# A nanobody at the surface of SecB

The starting design was a 115-residue nanobody modelled against the protein-export chaperone SecB from Lactobacillaceae. Its CDR2 lay along a target loop, its framework met a second loop, and CDR1 and CDR3 reached a helix.

Target sequence: MTVLNFEGYRVTNMSYTQNDNFKKPQENLSFNPKFGVRLVTDDVNKAKVILTFASENELPFNVKVTLEGNFKYNASEDEINFGFEKLLRKNATAILFPYLRAIVSQLTTMGNEYQPLLIPAMNIGALLEKKEENNENSETK

Starting nanobody: QVQLQESGGGLVQAGGSLRLSCAASGSIDDVLAATWYRQAPGKQREWVATMILESPLYYASSVEGRFTLSRDNAKNTVYLQMNSLKPEDTAVYYCNLKDLDGRYWGQGTQVTVSS

This is the structural model for those sequences.
């Protein structure tokens, strides 16, 4: 049985810039924010999970936030062999996502020109899984 | 199957208020953006307001300060609160929701503002 212990996070990138070329929407809205997750396992029973949010060229500002969460787990070698990375990524993302939401809100508030960008509570795991399926389909000719 | 239903339209006196709802039925992924449009008789459809994620970022200048967007995530519903209504706000109001897979339109709801 795997127990995942969250040991804290840090922000490794935080950027906010104006998008001088932005034009208000007229007909159809185009908004395709990028969410990313990456797993790094350097030590036995420890993992870093990197969660990224980015929005560029679709809003009056460009924003990017990258979090690094630190996790400790205890799993048998048999558990590690099957689905462990997918489970770790899913659970760690769920733990980090509220922090990502708060930081994006705070960062975009500091711009003091537009209402802050508020990421809703959502099933981020399903969103990321769906994007992975789309990438696999587009790469198969 | 995803279907959108607008509601809350009707007849109202100038200076009055209405609250429009745009609700998705069935299973839909998280809404990334919501936009309200309106179309008066004999005119082209015009943009009214846009919400990105939960942020009501943009309003047409003709409605700014009078109209307010909001969202209820538990119901996958977006609202347009319309205050200080004027006869020129008379139109059919349409909602457009966008998720990761596509964009969806409702059938519209009539708003009539009498002077």
């Amino acid at each position: 049985m795997t127990v995942l212990n969250f040991e804290g996070y840090r922000v490794t990138n935080m950027s906010y810039t104006q998008n001088d070329n932005f034009k208000k929407p007229q007909e159809n809205l185009s908004f395709n924010p990028k969410f990313g997750v990456r797993l790094v396992t350097d030590d036995v029973n420890k993992a870093k999970v990197i969660l990224t949010f980015a929005s560029e060229n679709e809003l009056p500002f460009n924003v990017k936030v990258t979090l690094e969460g630190n996790f400790k787990y205890n799993a048998s070698e048999d558990e590690i062999n099957f689905g462990f990375e997918k489970l770790l990524r899913k659970n760690a993302t769920a733990i980090l996502f509220p922090y990502l939401r708060a930081i994006v809100s705070q960062l975009t508030t500091m711009g003091n020109e537009y209402q802050p960008l508020l990421i809703p509570a959502m099933n981020i795991g399903a969103l990321l899984e769906k994007k992975e399926e789309n990438n696999e389909n587009s790469e198969t000719k | 199957q995803v279907q959108l239903q607008e509601s809350g339209g009707g007849l109202v006196q100038a200076g009055g208020s209405l609250r429009l709802s745009c609700a998705a039925s069935g299973s839909i992924d998280d809404v990334l953006a919501a936009t309200w449009y309106r179309q008066a008789p004999g005119k082209q459809r015009e943009w009214v307001a846009t919400m990105i994620l939960e942020s009501p970022l943009y309003y047409a200048s003709s409605v700014e300060g009078r109209f307010t967007l909001s969202r209820d995530n538990a119901k996958n519903t977006v609202y347009l609160q319309m205050n200080s209504l004027k006869p020129e706000d008379t139109a059919v109001y349409y909602c457009n929701l966008k998720d990761l897979d596509g964009r969806y339109w409702g059938q519209g709801t009539q708003v009539t503002v009498s002077s």

Residues are numbered sequentially along each chain, not by an antibody scheme. All structures and binding effects here came from computation, not measurement.

Binder residues 53–57 followed target Q115–P120, and binder I52 and L53 both rested on target F31 and L117. Binder Y37, W47 and Y58 covered the loop around target P25, while binder D29 and D101 formed salt bridges with target K130. Each design was made from, and compared with, the best one so far, called the reference.

## The loop around target P25 and L29

Design 1 carried Y58L, and its predicted binding rose. In CDR2, the tyrosine had touched target F22, P25 and P60, whereas leucine kept only P25. Binder A33 also lost touch with target L29. These losses did not explain the gain, but Y58L entered the reference.

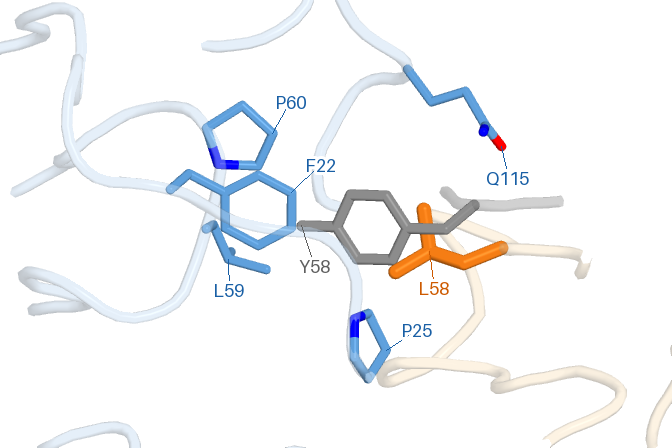
Y58L near target F22, P25 and P60, with the old side chain gray, the new one orange and target residues blue. Only one of the repeated predictions is pictured each time, with dashes for its possible hydrogen bonds; the text follows the consensus of the predictions, so the two can differ.

With A33R in design 2, the binder was expected to bind far worse. The CDR1 alanine had no steady contact, while arginine lay against target L29 and F31 and hydrogen-bonded to the L29 backbone. Binder R103 lost its own bond to that backbone, suggesting that the arginines competed. The mutation was dropped.

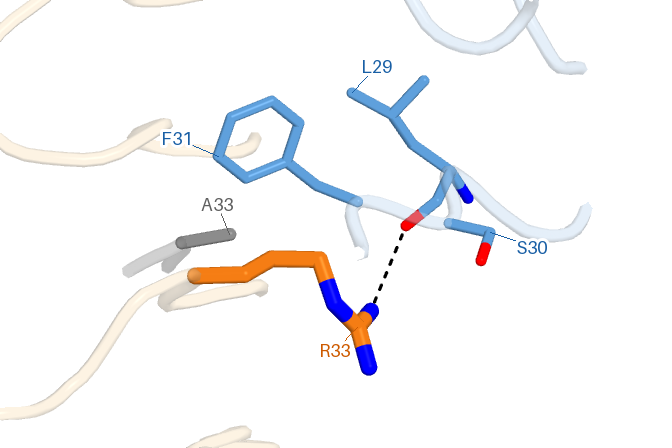
A33R beside target L29, S30 and F31.

## Target L118–M122 and the helix

Design 3, the E54L/L100F mutant, showed enhanced binding in the model. In CDR2, L54 kept the glutamate's backbone hydrogen bond to target L118 and its packing on L118 and P120, without bringing a charge to those nonpolar residues. In CDR3, F100 retained target L127 and also reached F35. Either change could have helped, and both were carried forward.

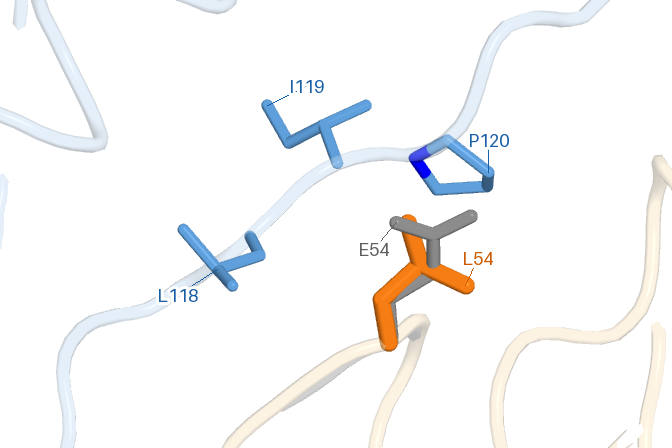
E54L beside target L118, I119 and P120.

According to the prediction, D30Y/D101L made design 4 worse at holding the target. In CDR1, D30 had only grazed target M122, and tyrosine settled against both P120 and M122. In CDR3, leucine gave up the salt bridge to target K130 and merely brushed K130 and N134. A greasy side chain may have suited that polar spot poorly, but the mutations were not separated, and neither was kept.

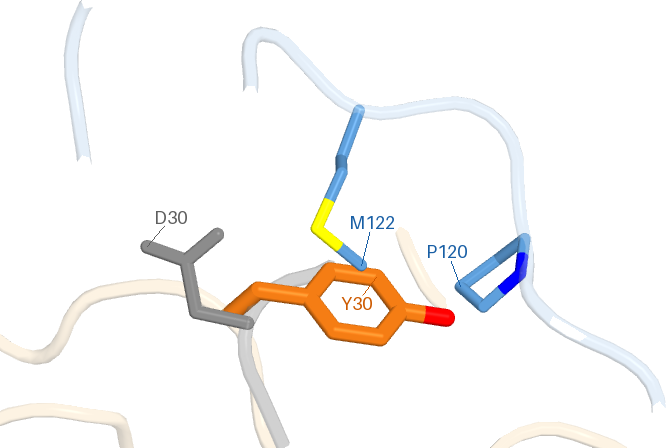
D30Y near target P120 and M122.

## Around target N28–F31 and P25

Design 5 applied A33R to the current reference, and the modelled binding was severely compromised. Where alanine had made no lasting contact, arginine bonded to the target L29 backbone and formed a salt bridge with target E58. However, binder T50 left target L29, binder L53 left F31, and binder Y59 lost a backbone bond to K24. The new salt bridge apparently did not repay the disruption, and the reference stood.

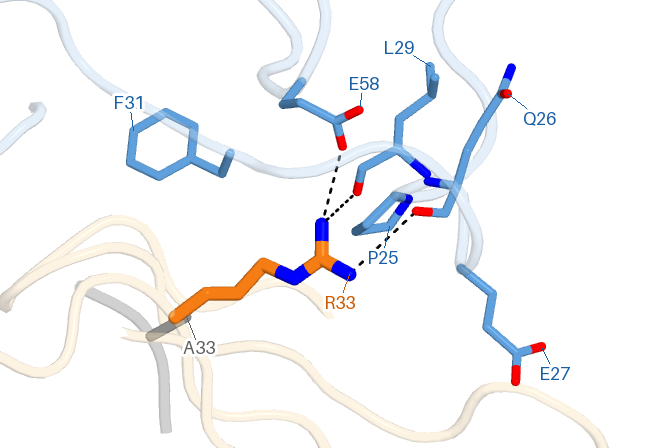
A33R with target L29, F31 and E58 among the surrounding residues.

With T50H, design 6 was predicted to grip the target less well. Both side chains at this CDR2 position touched target L29, and binder Y37 and W47 gained contacts there too. The contacts gave no clear reason for the decline, though the larger ring may have fitted awkwardly. T50 stayed.

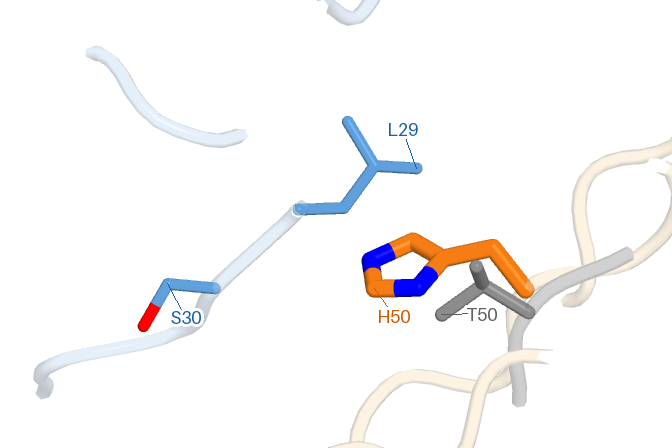
T50H beside target L29 and S30.

Given the reversion L58Y, the computed binding of design 7 rose. Leucine had been making only marginal contact with target F22 and P25, whereas tyrosine packed against F22, K24 and P25. Aromatic rings commonly sit well on proline, but design 1 had favored the opposite swap. E54L/L100F had been added in between, so the preference seemed to depend on the rest of the binder. Y58 returned to the reference.

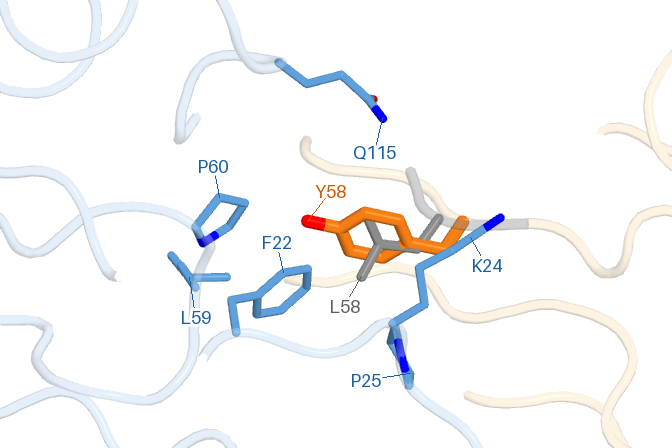
L58Y near target F22, K24, P25 and P60.

With A33R/R103D, design 8 was expected to bind better. R33 replaced the uninvolved alanine, lying against target N28 and bonding to the L29 backbone. These were the very contacts that R103 had made from CDR3, and D103 made no steady ones. Binder T35 and Y37 also gained hydrogen bonds to target N28, although some packing was lost, including that of binder I52 on L29.

A reasonable reading was that this loop accommodated one arginine well and two poorly, since designs 2 and 5 had both retained R103. It remained an inference, because R103D was never tested alone and position 58 had also changed. The pair joined the reference.

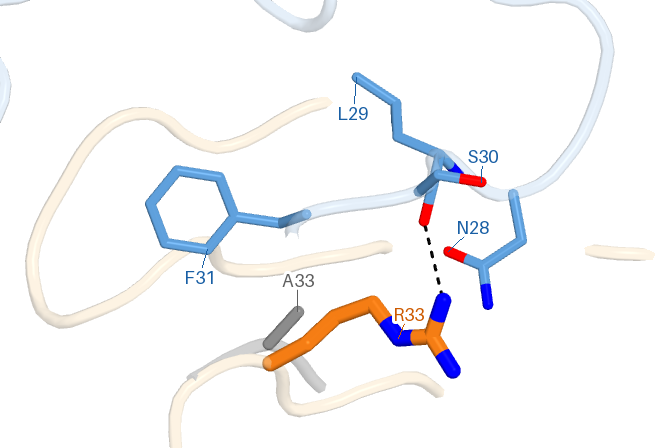
A33R beside target N28, L29, S30 and F31.

## The hydrophobic patch at target F31

Design 9, the L53Y mutant, preserved the predicted binding. The CDR2 leucine had touched target F31, L117, I119 and P120. Tyrosine gave up L117 but reached P33 and M122, while binder D30 lost a hydrogen bond to the target N123 backbone. The patch seemed to accept either bulky side chain, and L53 was retained.

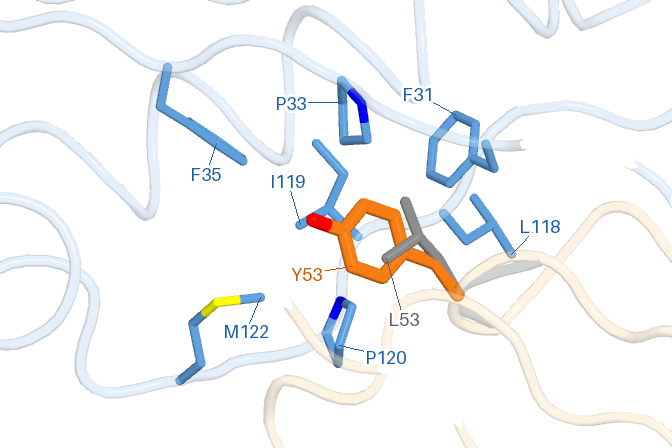
L53Y among target F31, P33, I119, P120 and M122.

According to the prediction, I52D made design 10 far worse at holding the target. This CDR2 isoleucine had rested on target F31. With aspartate, the complex could not be modelled reliably, so no new contacts could be read. Burying a charge against a hydrophobic surface is costly and was the likely cause. I52 stayed.

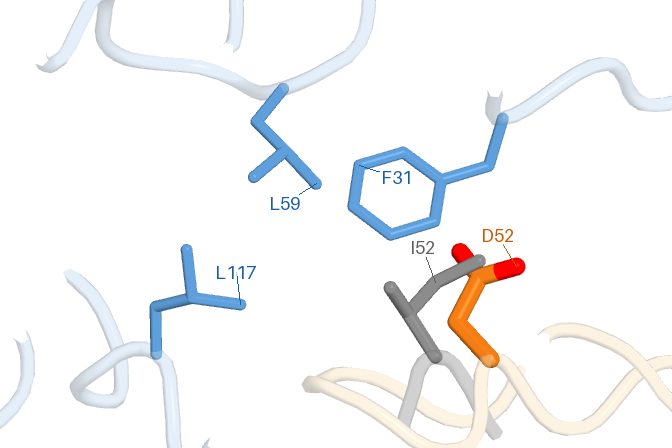
I52D near target F31, L59 and L117.

## The edge at target K130 and M122

Design 11 carried D101S, which left the expected binding essentially untouched. Serine in CDR3 only skimmed target K130, losing the aspartate's salt bridge, but binder D29 formed one with K130 instead. That substitute may have covered the loss. With no gain, the reference kept D101.

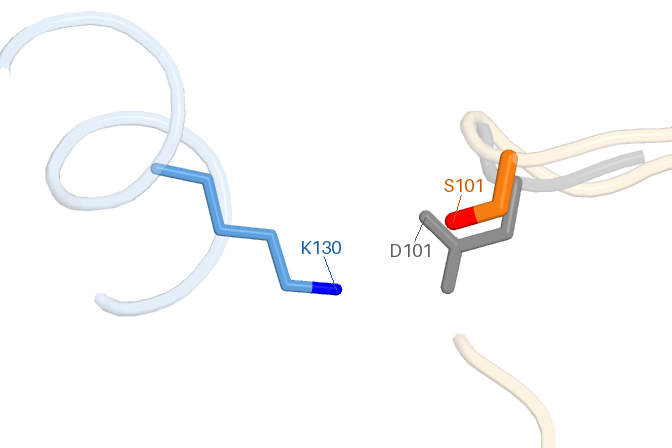
D101S beside target K130.

With D29Y, design 12 gripped the target about the same in the model. The CDR1 aspartate had been in faint contact with target P120, A121 and M122, and tyrosine found no steady partner. The position appeared to contribute little in this reference, which stayed unchanged.

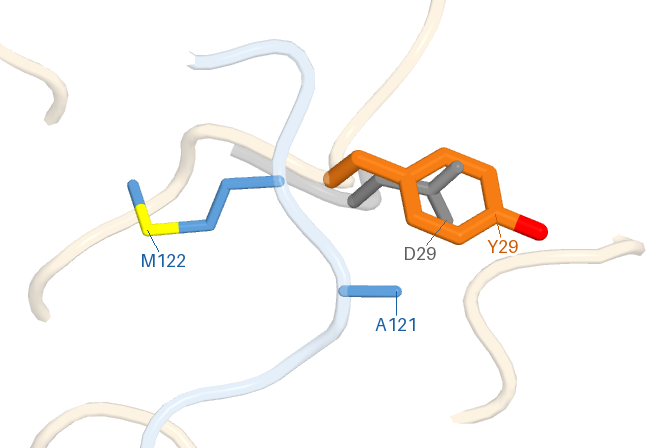
D29Y near target A121 and M122.

## CDR2 along target Q115–L118 and P25

Given S55T/F100L, the predicted binding of design 13 dropped sharply. Like serine, T55 hydrogen-bonded to the backbone of target P116 and L118. Yet binder P56 came away from target Q115 and L117, and binder L57 lost its backbone bond to Q115. In CDR3, L100 kept target L127 but no longer reached F35. Threonine's extra methyl may have disturbed CDR2, and the lost aromatic contact may have added to the cost. Neither mutation was kept.

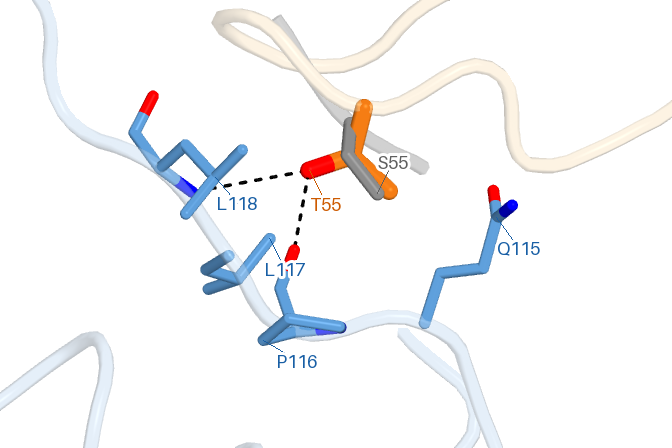
S55T along target Q115, P116, L117 and L118.

With I52L/P56T, design 14 was expected to bind far worse. L52 kept the isoleucine's contact with target F31 and added L29. T56 exchanged proline's packing on target Q115 and L117 for a hydrogen bond to the P116 backbone, while binder S55 lost its main-chain bond to L118. Proline may have held CDR2 in shape, although a cost from I52L could not be excluded. The pair was discarded.

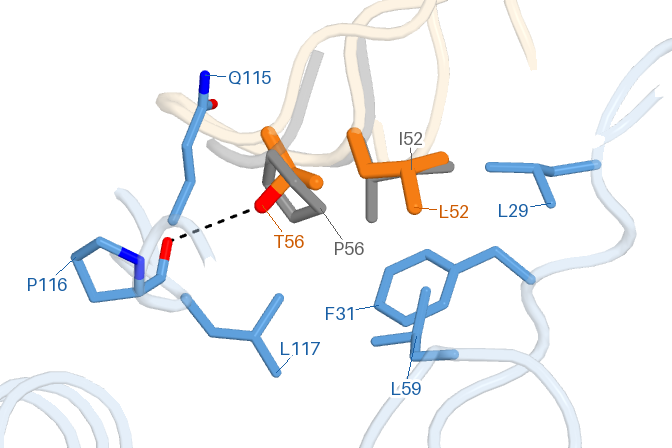
I52L and P56T near target L29, F31 and Q115–L117.

Design 15, the S55P/Y58W mutant, showed diminished binding in the model. P55 kept the main-chain bond and packing at target L118 but, lacking a hydroxyl, lost the bond to P116. W58 kept the tyrosine's contacts with target F22, P25 and L29 and extended to L59 and P60. The wider coverage did not yield a better design, and neither mutation was adopted.

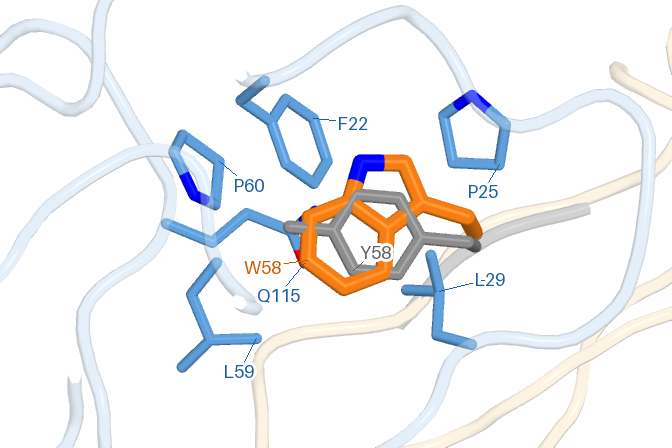
Y58W among target F22, P25, L29, L59 and P60.

According to the prediction, R33H/Y58W made design 16 worse at holding the target. The shorter histidine lost arginine's packing on target N28 and its bond to the L29 backbone, and only grazed L29 and F31. Binder Y37 and W47 also lost packing on N28. W58 kept target F22 and P25 and traded L29 for K24 and P60. Loosening around N28 was a plausible cause, but tryptophan was never tested alone and may have contributed. The reference stood.

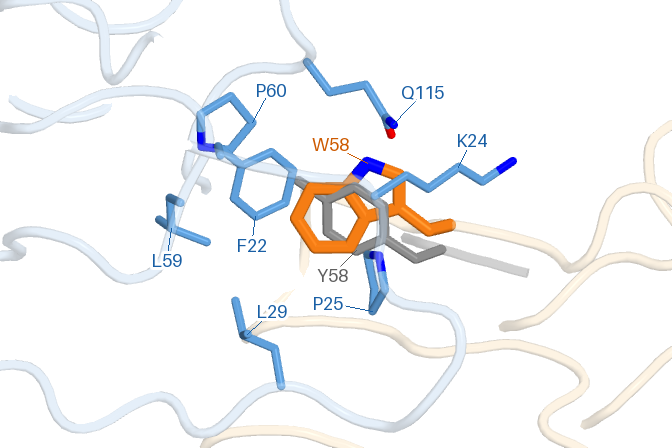
Y58W near target F22, K24, P25 and P60.

## The whole interface

The best overall was design 8, which carried A33R/E54L/L100F/R103D and was predicted to bind far better than the start, with a confidently modelled interface.

Final nanobody: QVQLQESGGGLVQAGGSLRLSCAASGSIDDVLRATWYRQAPGKQREWVATMILLSPLYYASSVEGRFTLSRDNAKNTVYLQMNSLKPEDTAVYYCNLKDFDGDYWGQGTQVTVSS

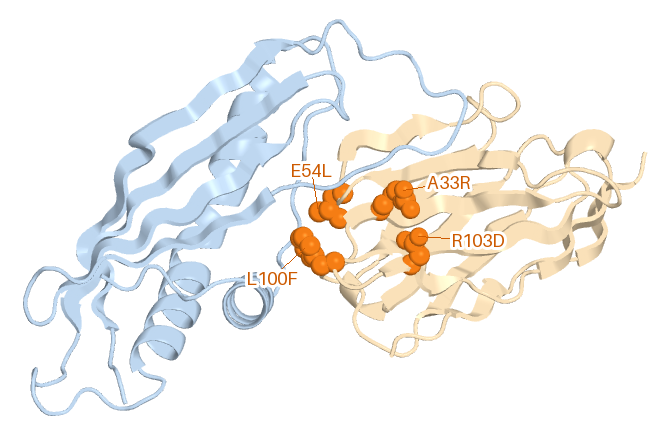
The final complex, with the target pale blue, the binder pale orange and side chains that differ from the start as orange spheres.

The predictions favored a hydrophobic core on target F31 and L117–P120, with isoleucine at binder position 52 and leucine or tyrosine at 53. Beside it, the best design used binder L54, a small hydroxyl-bearing S55 and a rigid P56 to follow the target backbone from Q115 to L118. Target N28 and L29 were best served by binder R33 paired with D103, supported by the small polar T35 and T50 and by Y37. Binder Y58 covered target F22 and P25 in that setting, and binder F100 spanned target F35 and L127. Binder positions 29 and 101 each tolerated a single substitution that removed their charge.

The predictions argued against aspartate at binder position 52, histidine at 50, and arginines at both 33 and 103. Changes to S55 or P56, and tryptophan at 58, appeared only in pairs with weaker predicted binding, so they deserved caution. Added contacts were a poor guide when they came at the expense of existing ones.